Student: The target is a thiamine-binding protein domain-containing protein from Nocardioides.

Target sequence: MIVAMSISPGTADETGSVSEAVAAAVRVVKESGLPYELNSMFTNIEGEWDEVMAVVKQAVDVVTAVSPRVGLVLKADIRPGWDGQLTAKVERVERLLEG

Starting nanobody, numbered sequentially along the chain: EVQLLESGGGEVQPGGSLRLSCAASGFTLSDYVMSWYRQAPGKQREWVSVIFPNGITLYAESVKGRFTISRDNAKNTLYLQMSSLRAEDTAVYYCTSKKGPEEYPTHLIQYWGQGTLVTVKP

Co-folded model of the target and the binder:
């Protein structure tokens, strides 16, 4: 499945803590070894349900360690038995844009 | 050349135990998300267990408490210790590895073994 994750730390302070918290969450995703993609709104993660949800929980935990309030938005695209969908979707759009 | 070679399957009585092995070559096993899957005849392949590079393990609910995933990094080998086996555990068991490459983390690199048959007699 693919999960699009958006983590929003609550602000007790104005700026630097929020950026550091988000970077820590993205590092959790990167270090998991699962295929992932960053964009301006979401961190996309591909894997099995339990694999991805464990990574999401770890990402939330590092943000809650430094923020008293955390917003979490998840969107899941669940297709049993399908793999490599992060790459296939992007490659198809890029081909269409090229011509 | 990347290879995953499963072994240790066979016939066993209900309540019995087996240890599956998966020897990896061509890559460092501890850098990958290593998993076991199984497929019973006429059914879809199902996820059984995973070990992440950081050593965290997860299990499907149907095998939790009965199966243990582990690895020996020195031997570059993945294991599945199965105990309290039941007839519903009869399947071909597959070892798999996956990782997004550091240069292109959106690309799935995934390898599959050929499988090893586990038969739990009724």
């Amino acid at each position: 499945m693919i999960v699009a994750m958006s983590i929003s730390p609550g602000t007790a302070d104005e700026t630097g803590s929020v950026s550091e918290a988000v970077a820590a969450a993205v590092r959790v995703v990167k270090e998991s070894g699962l295929p992932y993609e960053l964009n301006s709104m979401f961190t996309n993660i591909e894997g099995e349900w339990d694999e991805v949800m464990a990574v999401v929980k770890q990402a939330v935990d590092v943000v809650t360690a430094v923020s008293p309030r955390v917003g979490l938005v998840l969107k899941a695209d669940i297709r049993p038995g399908w793999d490599g969908q992060l790459t296939a979707k992007v490659e198809r759009v890029e081909r269409l844009l090229e011509g | 050349e990347v290879q995953l070679l499963e072994s240790g399957g066979g016939e066993v009585q209900p309540g019995g135990s087996l240890r599956l092995s998966c020897a990896a070559s061509g890559f460092t096993l501890s850098d990958y998300v290593m998993s076991w899957y199984r497929q019973a005849p006429g059914k879809q392949r199902e996820w059984v267990s995973v070990i992440f590079p950081n050593g965290i393990t997860l299990y499907a609910e149907s095998v939790k408490g009965r199966f243990t995933i582990s690895r020996d990094n020195a031997k570059n080998t993945l294991y599945l210790q199965m105990s309290s086996l039941r007839a519903e555990d009869t399947a071909v068991y597959y070892c798999t590895s996956k990782k997004g490459p550091e240069e292109y983390p959106t690309h799935l690199i995934q390898y599959w073994g050929q499988g090893t048959l586990v038969t739990v007699k009724p």

Tutor: All structures and binding effects here come from computation rather than measurement.

Student: What does G to V at position 100 of the binder do?

Tutor: The mutant ranks lower than the start. G100, in the CDR3 loop, forms a backbone-to-backbone hydrogen bond with target G33. With valine there is no reliable pose, so I can only infer that a branched side chain fits poorly in this setting.

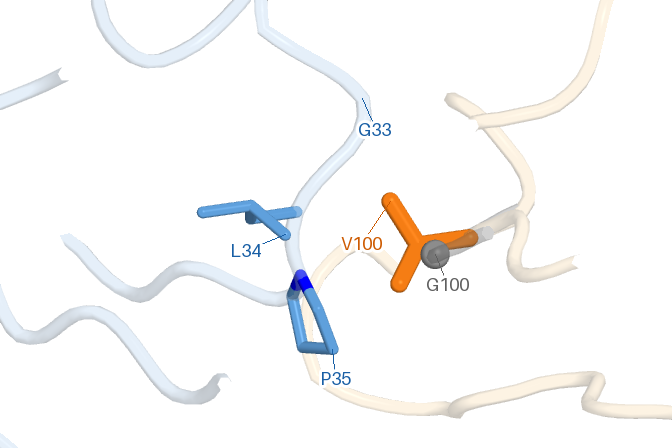
G to V at position 100 beside target G33, L34 and P35, with the old side chain gray, the new one orange and target residues blue. Each close-up shows one of several predicted models, with close polar atoms joined by dashes; some don't hold up in repeat predictions, and the text doesn't count them.

Student: What about F to I at position 52 with L to K at position 108?

Tutor: That ranks lower than the start. F52, in CDR2, rests against target L34, E51 and V55, while L108, in CDR3, meets target P35, D83 and G84. The mutant's placement is uncertain. Losing the ring or adding a charge could each disturb packing.

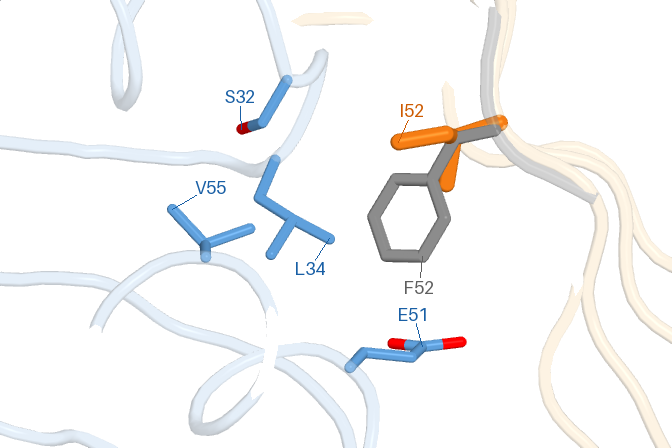
F to I at position 52, overlaid on the earlier pose near target S32, L34, E51 and V55.

Student: And G to V at position 100 with H to E at position 107?

Tutor: The start still ranks higher. H107, in CDR3, lies against target T87, but the mutant cannot be placed reliably. The valine already ranks lower alone, so the glutamate's own effect is unclear.

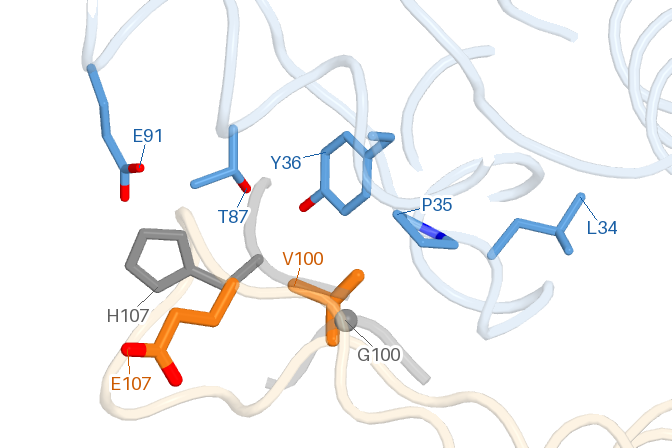
G to V at position 100 and H to E at position 107, overlaid on the earlier pose near target P35, Y36, T87 and E91.

Student: How about T to Q at position 106 with Q to Y at position 110?

Tutor: This CDR3 pair ranks lower. T106 shares a backbone hydrogen bond with target Y36 and touches target E37, both in a strand, while Q110 only grazes target D83. No convincing pose emerges. Threonine suits extended backbones, which may matter, but either change could be responsible.

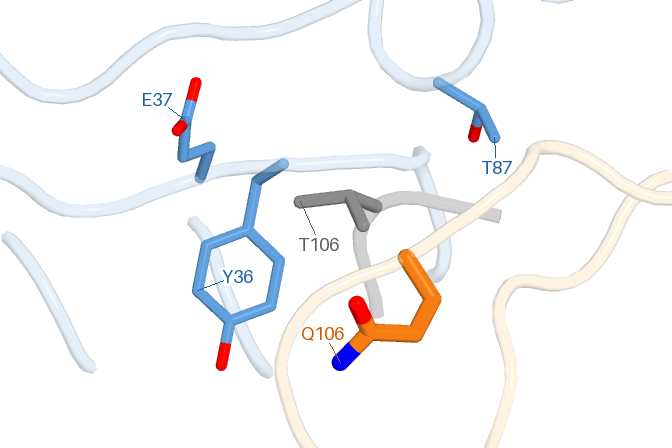
T to Q at position 106, overlaid on the earlier pose near target Y36, E37 and T87.

Student: F to L at position 52, together with G to D at position 100?

Tutor: It ranks below the start, with no dependable pose. Leucine offers less surface than the ring to target L34 and V55, and aspartate brings charge and a less flexible backbone beside target G33. Either might hurt.

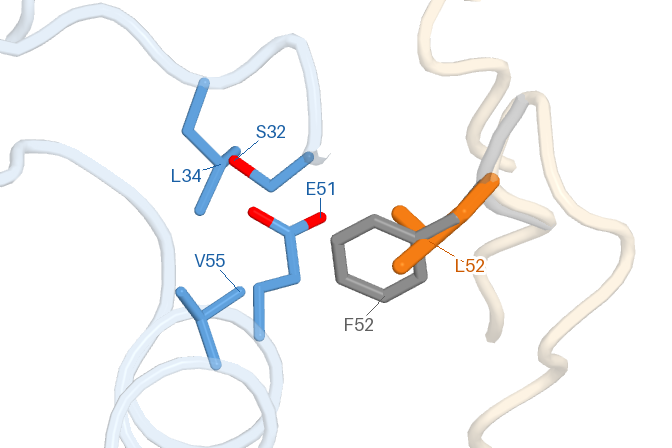
F to L at position 52, overlaid on the earlier pose near target S32, L34, E51 and V55.

Student: What does V to S at position 33 do?

Tutor: It lowers the ranking. The binder's V33, in CDR1, nestles against target G33 and L34. Serine is smaller and polar, so it may give up that packing, though its contacts are unresolved in this mutant.

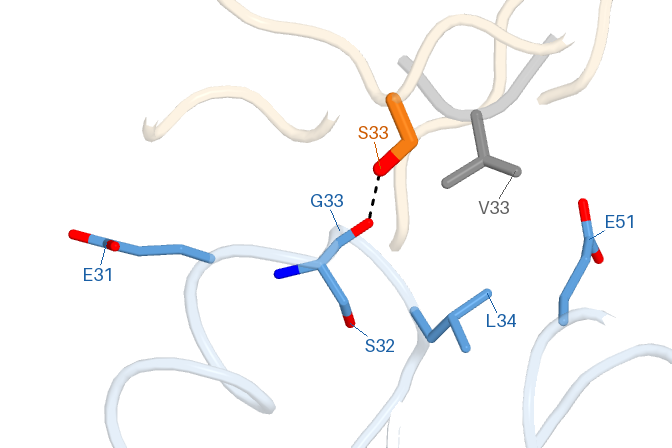
V to S at position 33, near target S32, G33 and L34.

Student: And L to P at position 108?

Tutor: That mutant ranks lower and has no clear pose. Proline restricts the backbone and lacks leucine's reach, which could cost the contact with target P35, D83 and G84.

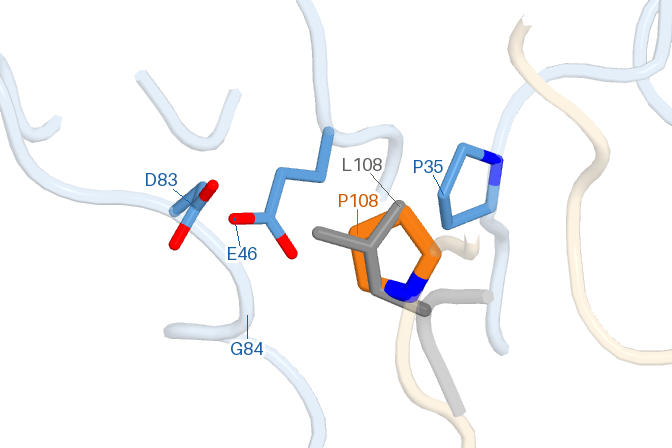
L to P at position 108, near target P35, D83 and G84.

Student: What about V to T at position 33?

Tutor: It also ranks lower, so the start remains the best design so far. Threonine is shaped like valine, with a hydroxyl replacing a methyl. Polarity beside target L34 may be costly in this arrangement, but there is no trustworthy pose to check.

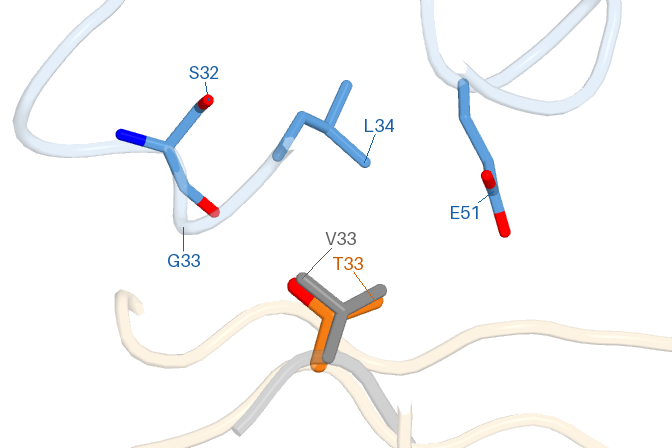
V to T at position 33, overlaid on the earlier pose near target S32, G33, L34 and E51.

Student: And Y to R at position 104?

Tutor: This ranks higher and becomes the best design so far, so R104 carries forward. Neither residue at this CDR3 position keeps a steady hold on the target, and the contacts do not explain the gain.

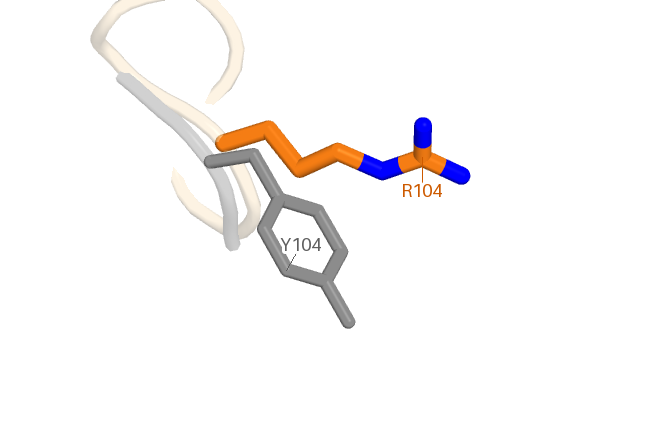
Y to R at position 104, with no target residue near enough to draw.

Student: What about V to S at position 33 with Y to F at position 111?

Tutor: The pair ranks far lower than the R104 design and cannot be placed with confidence. Y111, in CDR3, has no lasting target contact, whereas V33 touches target G33 and L34. That suggests the serine, without isolating it.

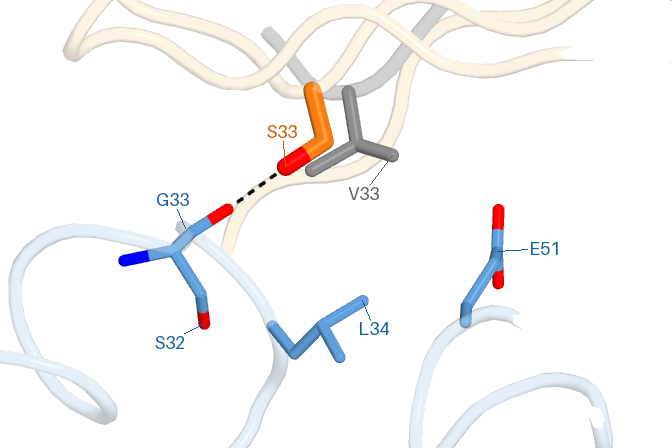
V to S at position 33, near target S32, G33, L34 and E51.

Student: And just V to S at position 33 on the R104 design?

Tutor: It ranks far lower too, again without a settled pose. Serine is therefore enough to cause a large drop here, perhaps through lost packing against target L34.

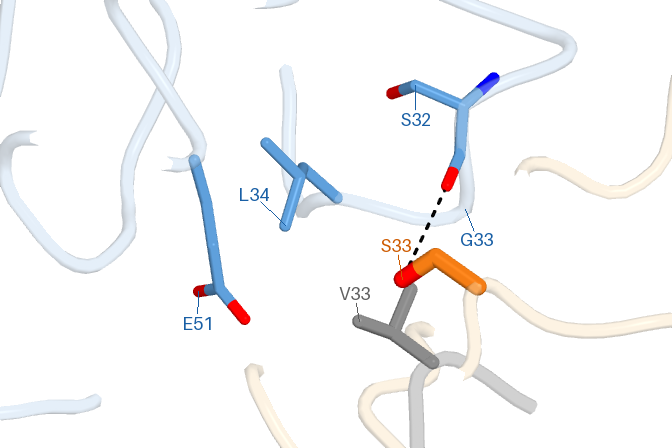
V to S at position 33, shown with target S32, G33, L34 and E51.

Student: How does F to R at position 52 fare with T to L at position 106?

Tutor: The best design so far ranks far higher. There, F52 lies against target S32, L34, E51 and V55, and T106 against target E37. The mutant's contacts are uncertain. A flexible, charged arginine may replace the ring poorly, but leucine could contribute too.

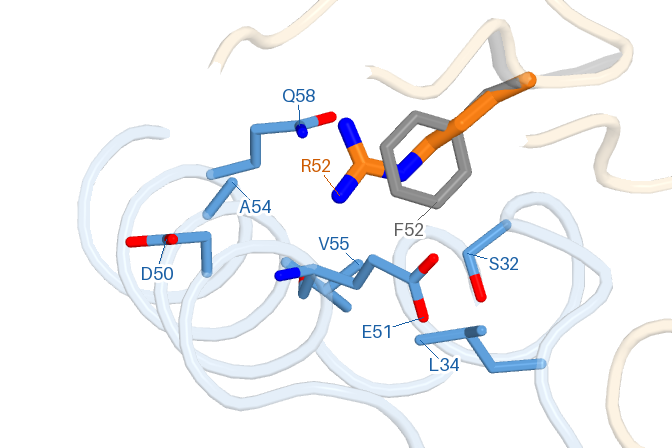
F to R at position 52, overlaid on the earlier pose near target S32, L34, E51 and V55.

Student: What about K to L at position 99?

Tutor: It ranks far lower. K99, in CDR3, merely brushes target G33, and the leucine mutant has no reliable placement. So faint a contact does not account for so large a drop.

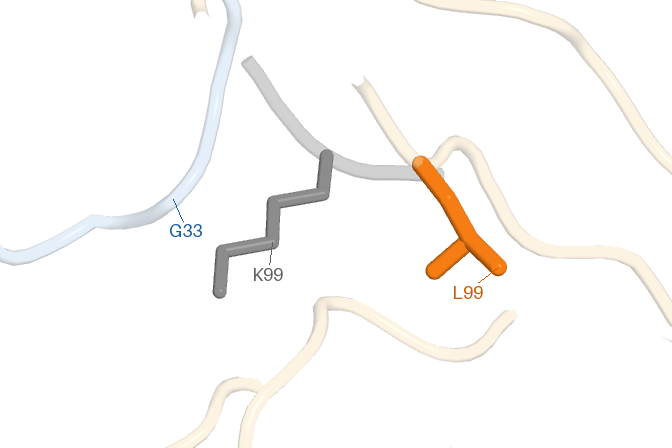
K to L at position 99, overlaid on the earlier pose near target G33.

Student: And V to S at position 33 with G to V at position 100?

Tutor: This mutant ranks far higher and becomes the best design so far, with both changes joining R104. Where V33 leaned on target G33 and L34, S33 touches target S32 and hydrogen-bonds to its backbone. V100 trades glycine's backbone bond to target G33 for packing against target P35 and Y36, whose rings suit a nonpolar side chain.

Other contacts shift too. The binder's framework Y37 leaves target E48 and hydrogen-bonds to target E51, which loses its bond to binder S35. Binder W47 gains contact with target A54, and binder F52 with target E31.

Each change ranks lower alone, so I infer that together they support a shifted fit. However, valine without serine appears only in designs lacking R104, so their shares cannot be separated.

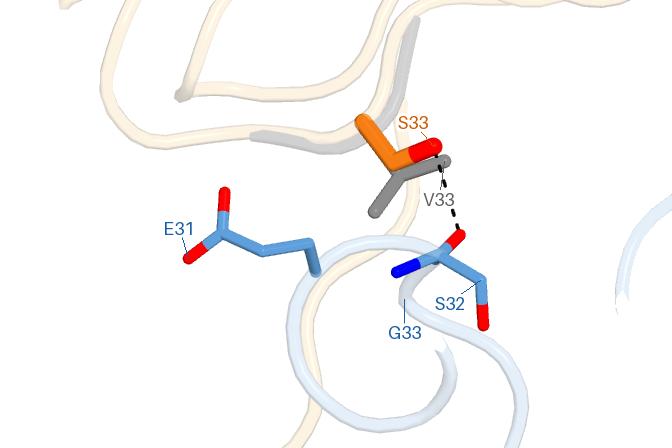
V to S at position 33, with the old binder overlaid on the new pose near target E31, S32 and G33.

Student: What does F to Q at position 52 do now?

Tutor: It ranks far lower. F52 covers V28, E31 and S32 on a target helix. Glutamine keeps the E31 and S32 contacts and hydrogen-bonds to target Q58, but loses V28. Binder S33 and P53 also lose packing, and binder N54 swaps its backbone bond to target E31 for another hydrogen bond to that residue. The new polar contacts apparently cannot make up for the ring.

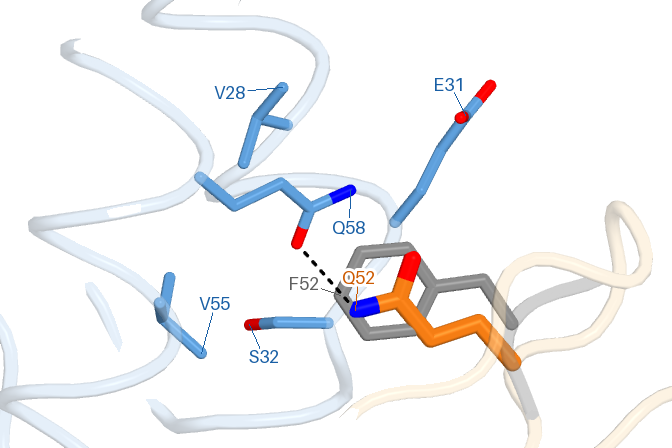
F to Q at position 52, near target V28, E31, S32, V55 and Q58.

Student: And P to V at position 105?

Tutor: The mutant ranks far below the best design so far. P105, in CDR3, sits against target Y36, and their backbones share a hydrogen bond. Valine yields no credible pose. Proline's rigidity may hold the loop in shape for that pairing.

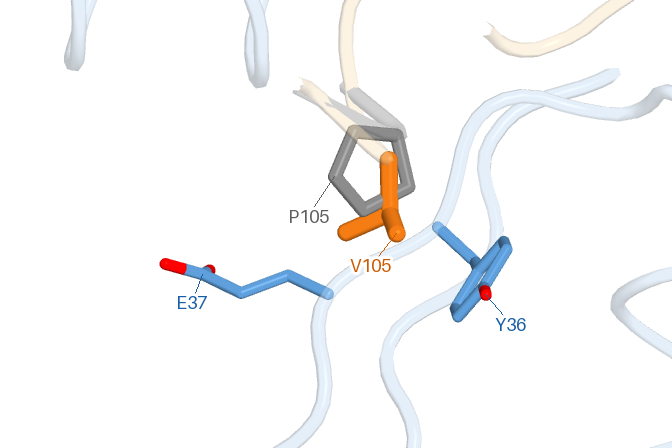
P to V at position 105, overlaid on the earlier pose near target Y36 and E37.

Student: What about F to Y at position 52 with T to S at position 106?

Tutor: Together they rank far lower. Tyrosine still touches target E31 and S32 but loses target V28. Serine keeps threonine's contact with target L86, while its backbone bond moves from target T87 to target Y36. Binder S33 stops packing against target S32, and binder L58 against target V55. Looser packing may explain the drop, but neither change is isolated.

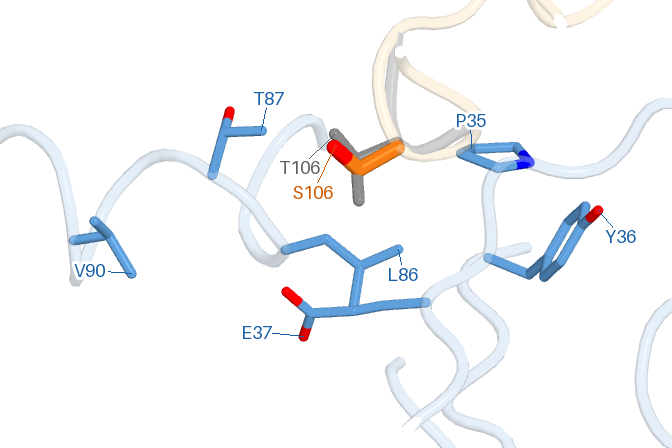
T to S at position 106, near target Y36, L86 and T87.

Student: Which design ranks highest overall?

Tutor: The one with V to S at position 33, G to V at position 100 and Y to R at position 104. It ranks far higher than the start, and its interface is predicted with moderate confidence.

Its sequence is: EVQLLESGGGEVQPGGSLRLSCAASGFTLSDYSMSWYRQAPGKQREWVSVIFPNGITLYAESVKGRFTISRDNAKNTLYLQMSSLRAEDTAVYYCTSKKVPEERPTHLIQYWGQGTLVTVKP

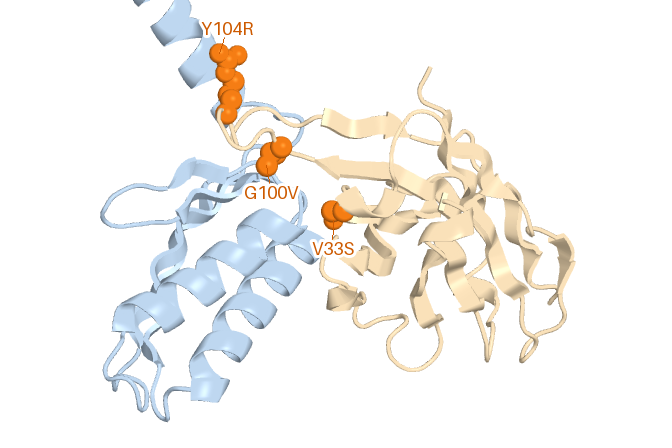
The whole final complex, with the target pale blue, the binder pale orange and side chains that differ from the start as orange spheres.

Student: So what does this target want from a binder?

Tutor: The predictions favor phenylalanine at binder position 52, against target V28, E31 and S32, and proline at 105, paired with target Y36. They favor a small hydrogen-bonding serine at 33 together with a nonpolar valine at 100. They also prefer R104 and K99, for reasons the contacts leave open.

In the modelled interface, binder Y37 hydrogen-bonds to target E51 and binder K98 forms a salt bridge with it, while binder W47 and L58 cover the same helix. Binder E102 pairs with target K30. No mutant tests these positions.

The rankings argue against replacing F52 or P105, or making the change at 33 or 100 alone. Keeping T106 against target L86 and L108 against target P35 also looks preferable, though T106 is only ever changed alongside another position.